# Varying a nanobody against a PTS EIIB domain

The target is a PTS EIIB type-2 domain-containing protein from Lactobacillaceae. Its binding site combines helical surfaces with neighboring loops and strands.

Target sequence: MSRKLHLLAVCGSGTVSSTMVAEKASDYINTLGFSVDAEESNPAQAIEKIASGNYDLVVYTSPIPGTFDVPVVNAVGLLTGIGEEEVYEKIRKALNGID

Starting nanobody (VHH) sequence: EVQLVESGGGLVQAGGSLRLFCAASGFVGGEIVDSWLRQAPGKRREWVALIDPDGGTEYADSVKDRFTISRDNAKNTVSLQMNSLKPEDTAIYFCARLVARLVGGRPVRTTYWGQGTQVTVSS

Modelled complex:
């Protein structure tokens, strides 16, 4: 079982911060039995990427204006290291029913 | 040597306001995310607010629309304006500076903590 999920990690202009969030989220999603194709974005670019892309999950530490059909999870806990378990649980629930 | 010193805590009546300050010194390079966290008696430390390198802000749901984080780069300070305070906001408040950089192509996070300032909200 290696369904590839498309993940978008949205952080402010901090390239290192978005990479960290994307790696942590991807590592957790791997433990759920998926492979992950992760992309990174700032909030300004995220709206267009979500509208034109086929993402299975969006994680963010910076607000993204708008309403989206794709699950969107606040991942500040992955950036700060505080409350990571709560973020992982939200990710697991967001991916529930994807095969 | 990165040092963070909080100030502005105290006793305040419910419905009141308080402004916390965090003076930072000794910075070395990296991506900087500043944040406030709090720890209520008998609870784990929880994230409250953050401000990212571009000035973007995010808040915990419990404080959204009541608290405002800001940063003054000229004074190297981070503040937390707390309005409409409730007894459940009683906690030790910590500022934290998260410095992210690449080491060997991998992101590494170093977090510097202040010593905390007590906020007590009476009913």
């Amino acid at each position: 079982m290696s369904r590839k999920l498309h993940l978008l990690a949205v952080c402010g202009s901090g390239t290192v911060s978005s990479t960290m969030v994307a790696e942590k989220a991807s590592d957790y999603i791997n433990t759920l039995g998926f492979s992950v194709d992760a992309e990174e974005s700032n909030p300004a670019q995220a709206i267009e990427k979500i509208a034109s892309g086929n993402y299975d999950l969006v994680v963010y530490t910076s607000p993204i204006p708008g309403t989206f059909d794709v699950p969107v999870v606040n991942a500040v806990g992955l950036l700060t290291g505080i409350g990571e378990e709560e973020v992982y649980e939200k990710i697991r629930k967001a991916l529930n029913g994807i095969d | 040597e990165v040092q963070l010193v909080e100030s502005g805590g105290g006793l305040v009546q419910a419905g009141g306001s308080l402004r916390l300050f965090c003076a930072a010194s000794g910075f070395v390079g990296g991506e900087i995310v500043d944040s406030w966290l709090r720890q209520a008696p008998g609870k784990r430390r929880e994230w409250v607010a953050l401000i990212d390198p571009d000035g973007g802000t995010e808040y915990a749901d419990s404080v959204k629309d009541r608290f405002t984080i800001s940063r003054d780069n000229a004074k190297n300070t981070v503040s937390l304006q707390m309005n409409s305070l409730k007894p459940e906001d009683t906690a030790i408040y910590f500022c934290a500076r998260l410095v992210a950089r690449l080491v060997g192509g991998r992101p590494v996070r170093t977090t510097y903590w202040g010593q905390g300032t007590q906020v007590t909200v009476s009913s």

Residues are numbered sequentially along each chain, without an antibody scheme. All structures and all effects on binding are computed rather than measured. Each design mutates the current lead, initially the starting nanobody, and is compared with it.

## 1. E31H

When E31H is introduced, the predicted complex is weaker. Glu31, in the binder's CDR1, hydrogen-bonds to the backbone of target Thr15, Val16 and Ser17, and to the Ser17 side chain. These residues begin a helix, where exposed backbone NH groups generally welcome a carboxylate. Histidine lacks that negative charge and cannot be placed reliably.

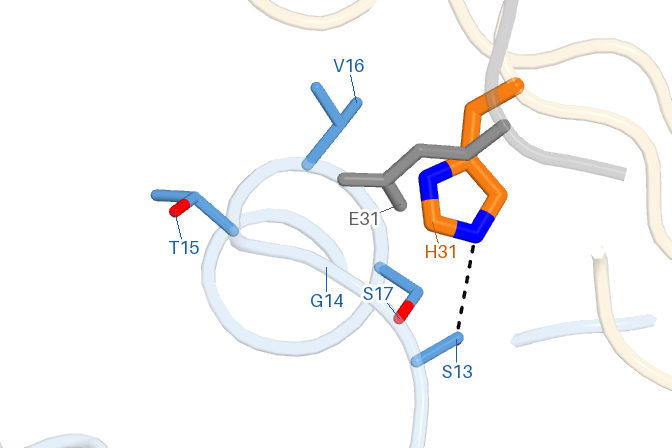
E31H, with the old side chain gray, the new one orange, and target residues Ser13 through Ser17 blue. These views use one predicted model apiece and draw its polar contacts as dashes; the description keeps to bonds found in a majority of the models.

## 2. D54E

For the binder carrying D54E, predicted association is on par with the current lead. Asp54 in CDR2 touches target Ser13 and hydrogen-bonds to it. The longer glutamate keeps the contact without the bond, suggesting that this bond contributes little. Asp54 stays.

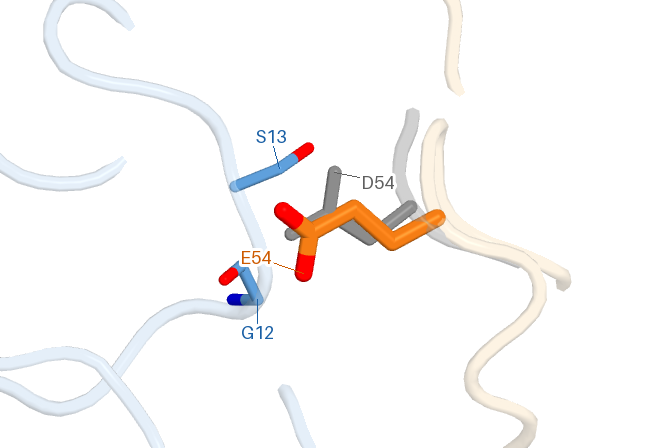
D54E beside target Gly12 and Ser13.

## 3. E31K

E31K leaves the binder's modelled hold on the target far looser. Where Glu31 bonded to the start of the target helix, lysine has no dependable placement. A positive charge probably suits those backbone NH groups even less than a largely neutral histidine does.

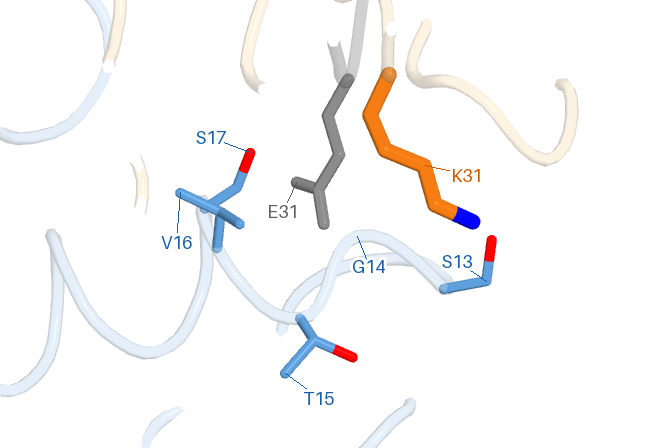
E31K laid onto the earlier design's pose, with target Ser13 through Ser17.

## 4. R109T

With R109T, the complex is predicted to weaken. Arg109 in CDR3 lies against target Met20 and Thr80 and hydrogen-bonds to the backbone of Leu78 and Leu79, despite the like charge of target Lys24 nearby. Threonine's position is uncertain, but it is probably too short to replace these interactions.

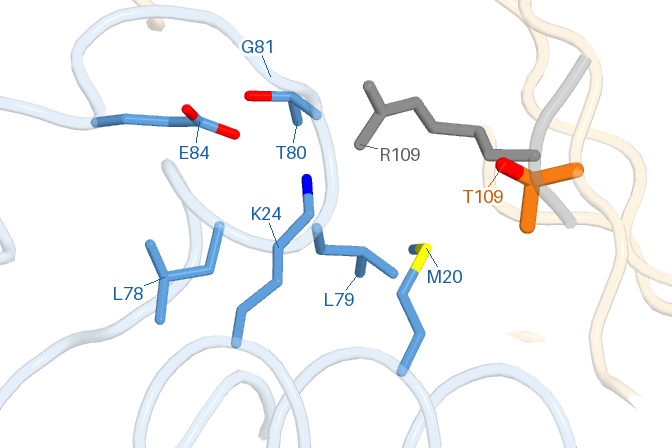
R109T with target residues including Met20, Lys24, Leu78, Leu79 and Thr80.

## 5. E58N

For the binder carrying E58N, computed association is favored over the current lead. Glu58 in CDR2 touches target Pro63 and hydrogen-bonds to Asn74. Asparagine keeps the Pro63 contact but turns to target Thr61, resting against it and bonding to its backbone. The shorter, neutral amide, which can donate hydrogen bonds as well as accept them, may fit this loop better. E58N is carried forward.

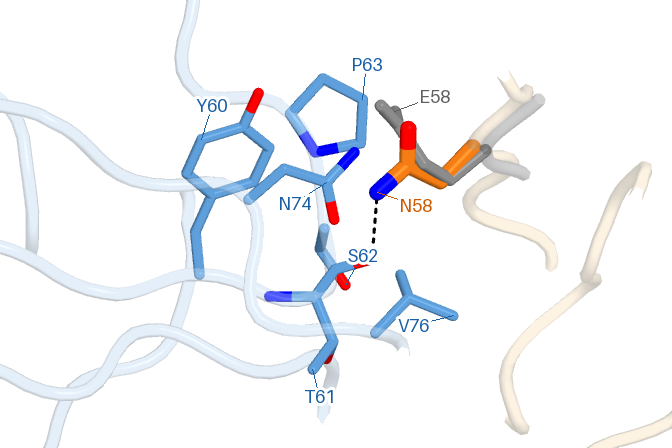
E58N with target residues including Thr61, Pro63 and Asn74.

## 6. N58W

N58W loosens the predicted hold on the target. Tryptophan meets target Asn74 and Val76 but gives up the bond to Thr61, while binder Leu50 loses its own contact with Val76. The added bulk apparently fails to repay those losses, so Asn58 stays.

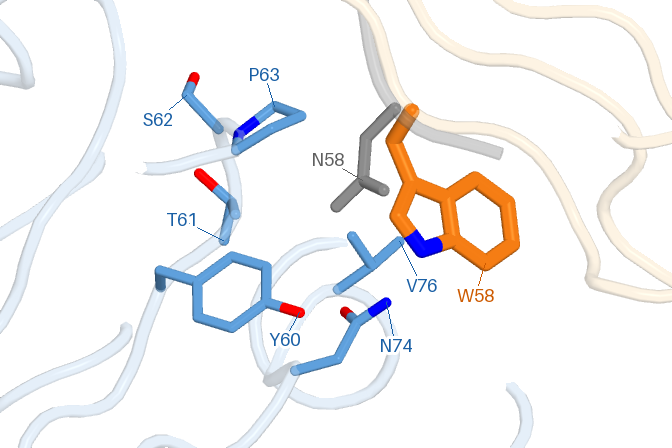
N58W with target residues including Thr61, Pro63, Asn74 and Val76.

## 7. D52N

When D52N is introduced, predicted binding is essentially unchanged. Both aspartate and asparagine at this CDR2 position hydrogen-bond to target Ser62, so the charge seems dispensable. Binder Asn52 and Asp54 gain contact with target Gly12, and a backbone hydrogen bond links Asp54 with target Ser13, without evident benefit. The mutation is not kept.

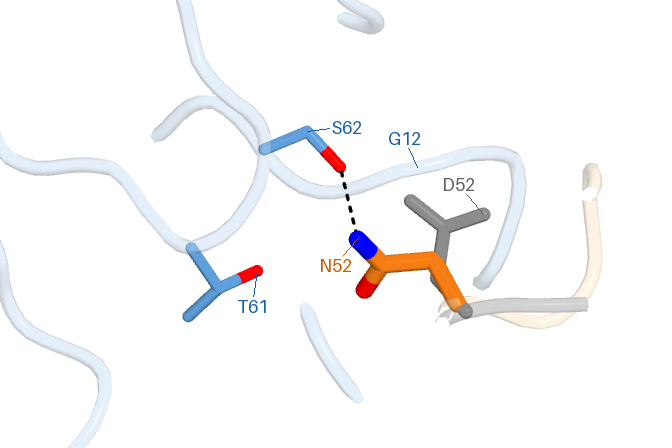
D52N near target Gly12, Thr61 and Ser62.

## 8. L98S

The binder carrying L98S is expected to associate about as well as the current lead. Leu98 in CDR3 rests against target Leu79 and Thr80, whereas serine hydrogen-bonds to the Thr80 backbone. Binder Thr111 also bonds to that backbone, and Arg109 gains a salt bridge to target Glu84. Polar gains may offset lost packing. Leu98 stays.

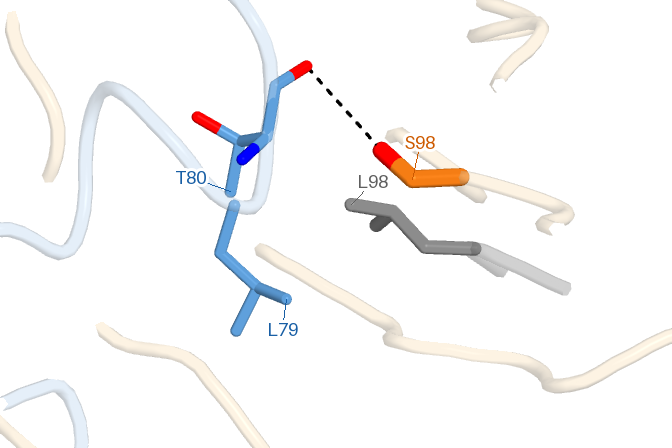
L98S beside target Leu79 and Thr80.

## 9. T57I

T57I leaves the modelled hold about as it was. Either side chain at this CDR2 position only grazes target Pro63, which may explain the indifference. Binder Asp54 gains contact with target Gly12, but the current lead is retained.

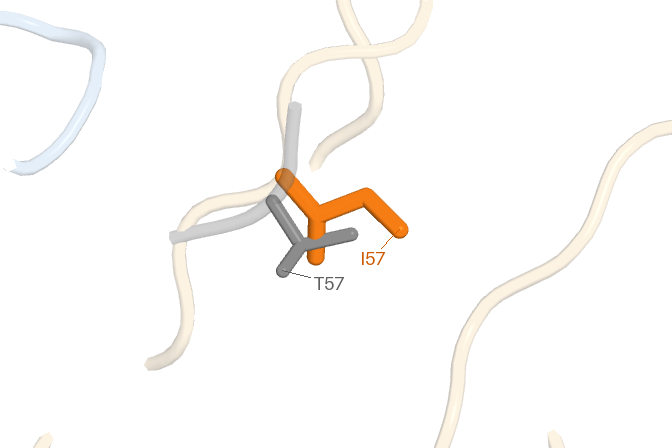
T57I, with no target residue close enough to be drawn.

## 10. P53E

When P53E is introduced, the predicted complex is tighter. Both proline and glutamate at this CDR2 position merely brush target Ser13. Elsewhere, binder Glu31 shifts its packing from target Val16 to Ser17. These contacts do not explain the gain. P53E joins E58N in the current lead.

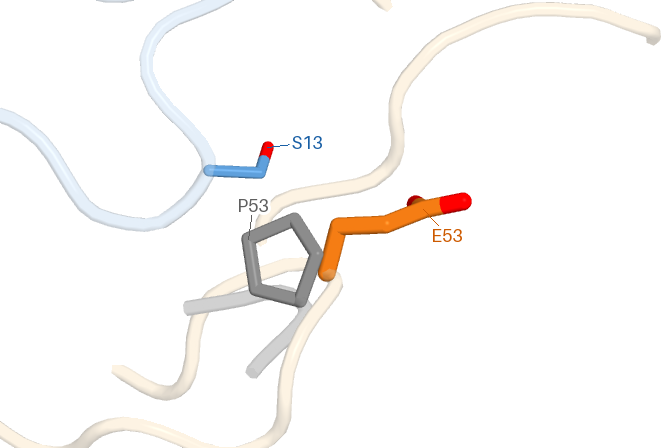
P53E near target Ser13.

## 11. E31T

For the binder carrying E31T, predicted association is disfavored relative to the current lead. Threonine scarcely reaches target Val16 and loses glutamate's hydrogen bonds to Val16 and Ser17, probably because it is short and uncharged. Binder Asp54 gains a bond to target Ser13, and Asn58 a contact with target Thr61, without making up the difference.

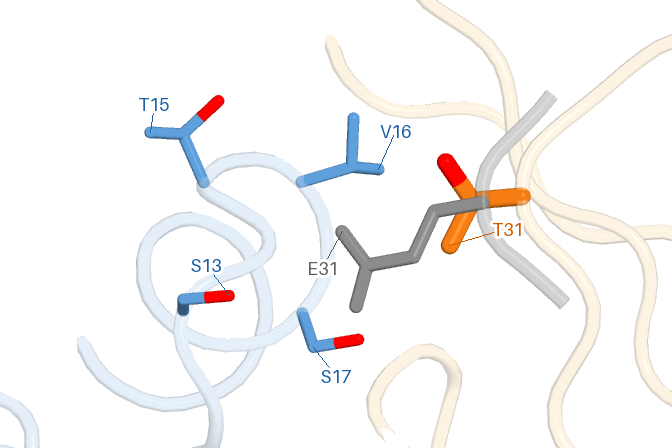
E31T with target Ser13, Thr15, Val16 and Ser17.

## 12. R109F

R109F leaves the computed hold looser. Phenylalanine contacts target Val16 and Met20 but cannot make arginine's bonds to the Leu78 and Leu79 backbone. Among other shifts, binder Leu102 loses contact with Val16, and binder Arg106 loses a salt bridge to target Glu23. Together with R109T, this suggests that the position needs both reach and hydrogen-bond donors.

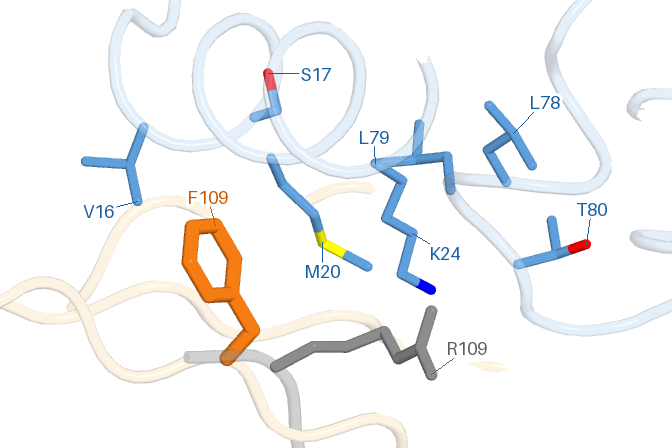
R109F with target residues including Val16, Met20, Leu78 and Leu79.

## 13. E31N

With E31N, the modelled complex is far weaker. Asparagine makes only glancing contact with target Val16, and the bonds to the start of the helix disappear. Polarity alone seems insufficient without glutamate's length and charge, although the contacts do not show why asparagine fares worse than threonine.

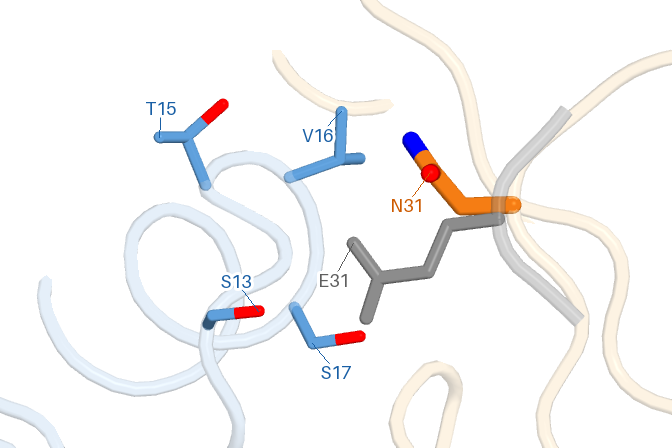
E31N with target Ser13, Thr15, Val16 and Ser17.

## 14. P107F

For the binder carrying P107F, predicted association is strongly disfavored. Pro107 in CDR3 sits against target Thr19, Met20 and Glu23, and phenylalanine trades Glu23 for Val16. Binder Glu31, Leu50 and Glu53 gain packing contacts, but Glu31 loses its hydrogen bonds to target Val16 and Ser17. The larger ring may shift the binder enough to break them.

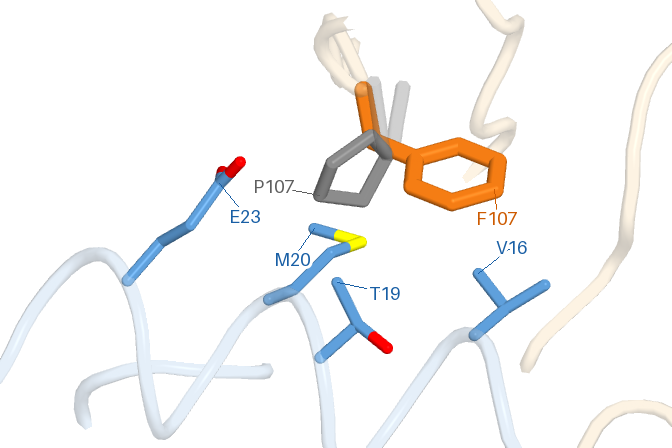
P107F with target Val16, Thr19, Met20 and Glu23.

## 15. P107Y

P107Y leaves the predicted hold looser than the current lead's. Like phenylalanine, tyrosine lies on target Val16, Thr19 and Met20, and binder Glu31 again loses its hydrogen bonds. Here binder Glu53 touches Val16 and bonds to its backbone, which may soften the loss.

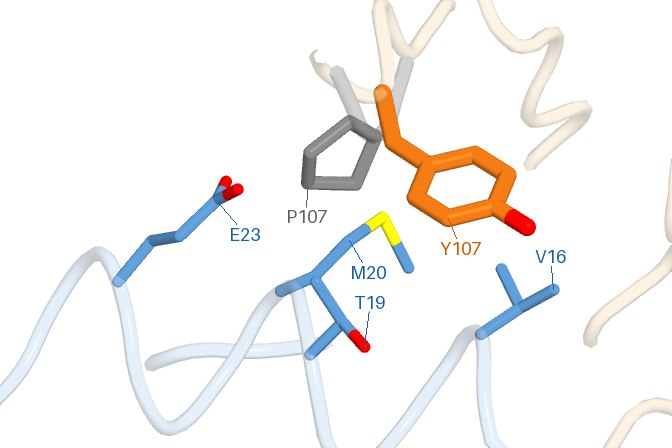
P107Y with target Val16, Thr19, Met20 and Glu23.

## 16. R101Y

When R101Y is introduced, the computed complex is about as tight as before. Arginine and tyrosine at this CDR3 position both just skim target Val16, so their different chemistry probably has little to act on. Arg101 stays.

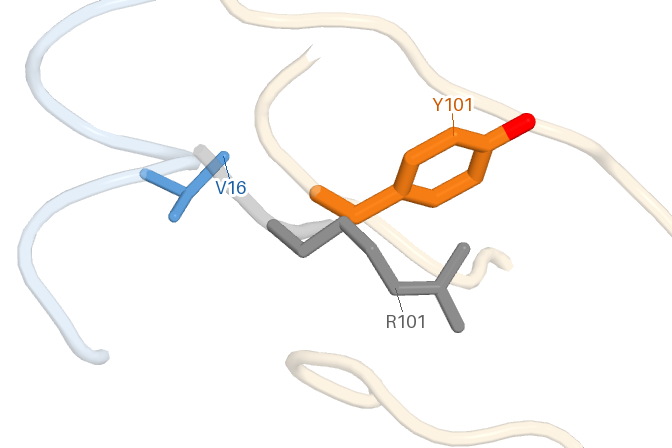
R101Y near target Val16.

## 17. A100F

For the binder carrying A100F, predicted association is strongly favored over the current lead. Ala100 in CDR3 contacts only target Val16, whereas phenylalanine spans Val16, Ser17, Met20 and Leu79. The ring probably fills a largely hydrophobic space that a methyl group leaves open. Binder Val33 loses contact with Leu79, while Asp54 gains a bond to target Ser13. A100F is carried forward.

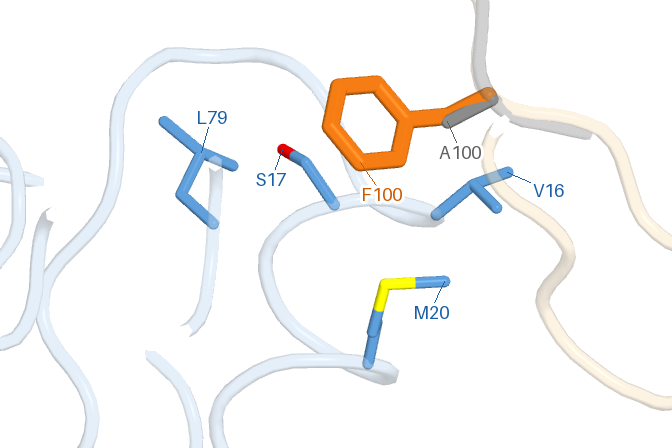
A100F with target Val16, Ser17, Met20 and Leu79.

## 18. D52S

D52S leaves the expected hold much as it was. In the current lead, binder Asp52 only grazes target Gly12, Ser13 and Ser62, and serine makes no consistent contact. As with D52N, little seems to depend on this side chain. Asp52 stays.

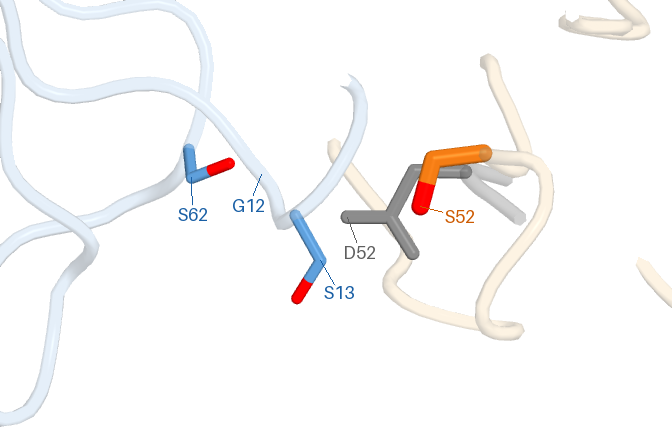
D52S with target Gly12, Ser13 and Ser62.

## 19. P107W

When P107W is introduced, the predicted complex is far weaker. Tryptophan touches target Val16 and Thr19 but gives up proline's contacts with Met20 and Glu23, and binder Asp54 loses its bond to target Ser13. Every aromatic tried here fares poorly, suggesting that proline's compact shape, or its restraint on the loop, matters.

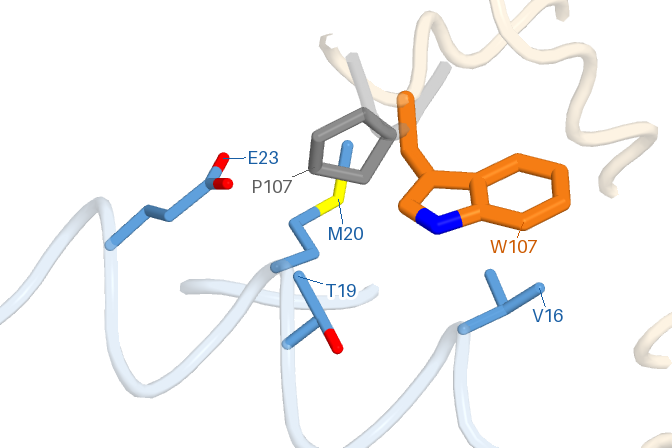
P107W with target Val16, Thr19, Met20 and Glu23.

## What this target wants from a binder

The best overall is design 17, carrying P53E+E58N+A100F. It is predicted to bind far better than the starting nanobody, and its interface is modelled with confidence.

Final sequence: EVQLVESGGGLVQAGGSLRLFCAASGFVGGEIVDSWLRQAPGKRREWVALIDEDGGTNYADSVKDRFTISRDNAKNTVSLQMNSLKPEDTAIYFCARLVFRLVGGRPVRTTYWGQGTQVTVSS

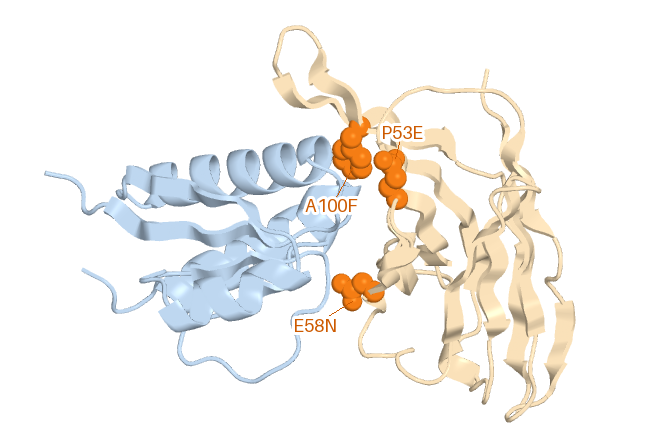
The final complex, with the target pale blue, the binder pale orange, and side chains that differ from the start as orange spheres.

The predictions favor glutamate at binder position 31, bonding to the start of the target helix at Val16 and Ser17. In CDR3, they favor a large hydrophobic side chain, Phe100, among target Val16, Met20 and Leu79; a compact Pro107 against the helix; and Arg109 reaching the backbone of target Leu79. In CDR2, they prefer a small amide, Asn58, bonded to the backbone of target Thr61, and also Glu53, for reasons that remain unclear.

Binder Leu37 and Trp113 cover target Ile82, Trp47 and Leu50 meet target Val76, and Leu102 meets target Val16, though none of these was varied. Binder positions 52, 54, 57, 98 and 101 tolerate the mutations tried.

The predictions argue against short, neutral or positive replacements for Glu31, aromatics at 107, tryptophan at 58, and side chains at 109 that give up the backbone hydrogen bonds. Added bulk appears to help where it fills available space and leaves the main polar anchors intact.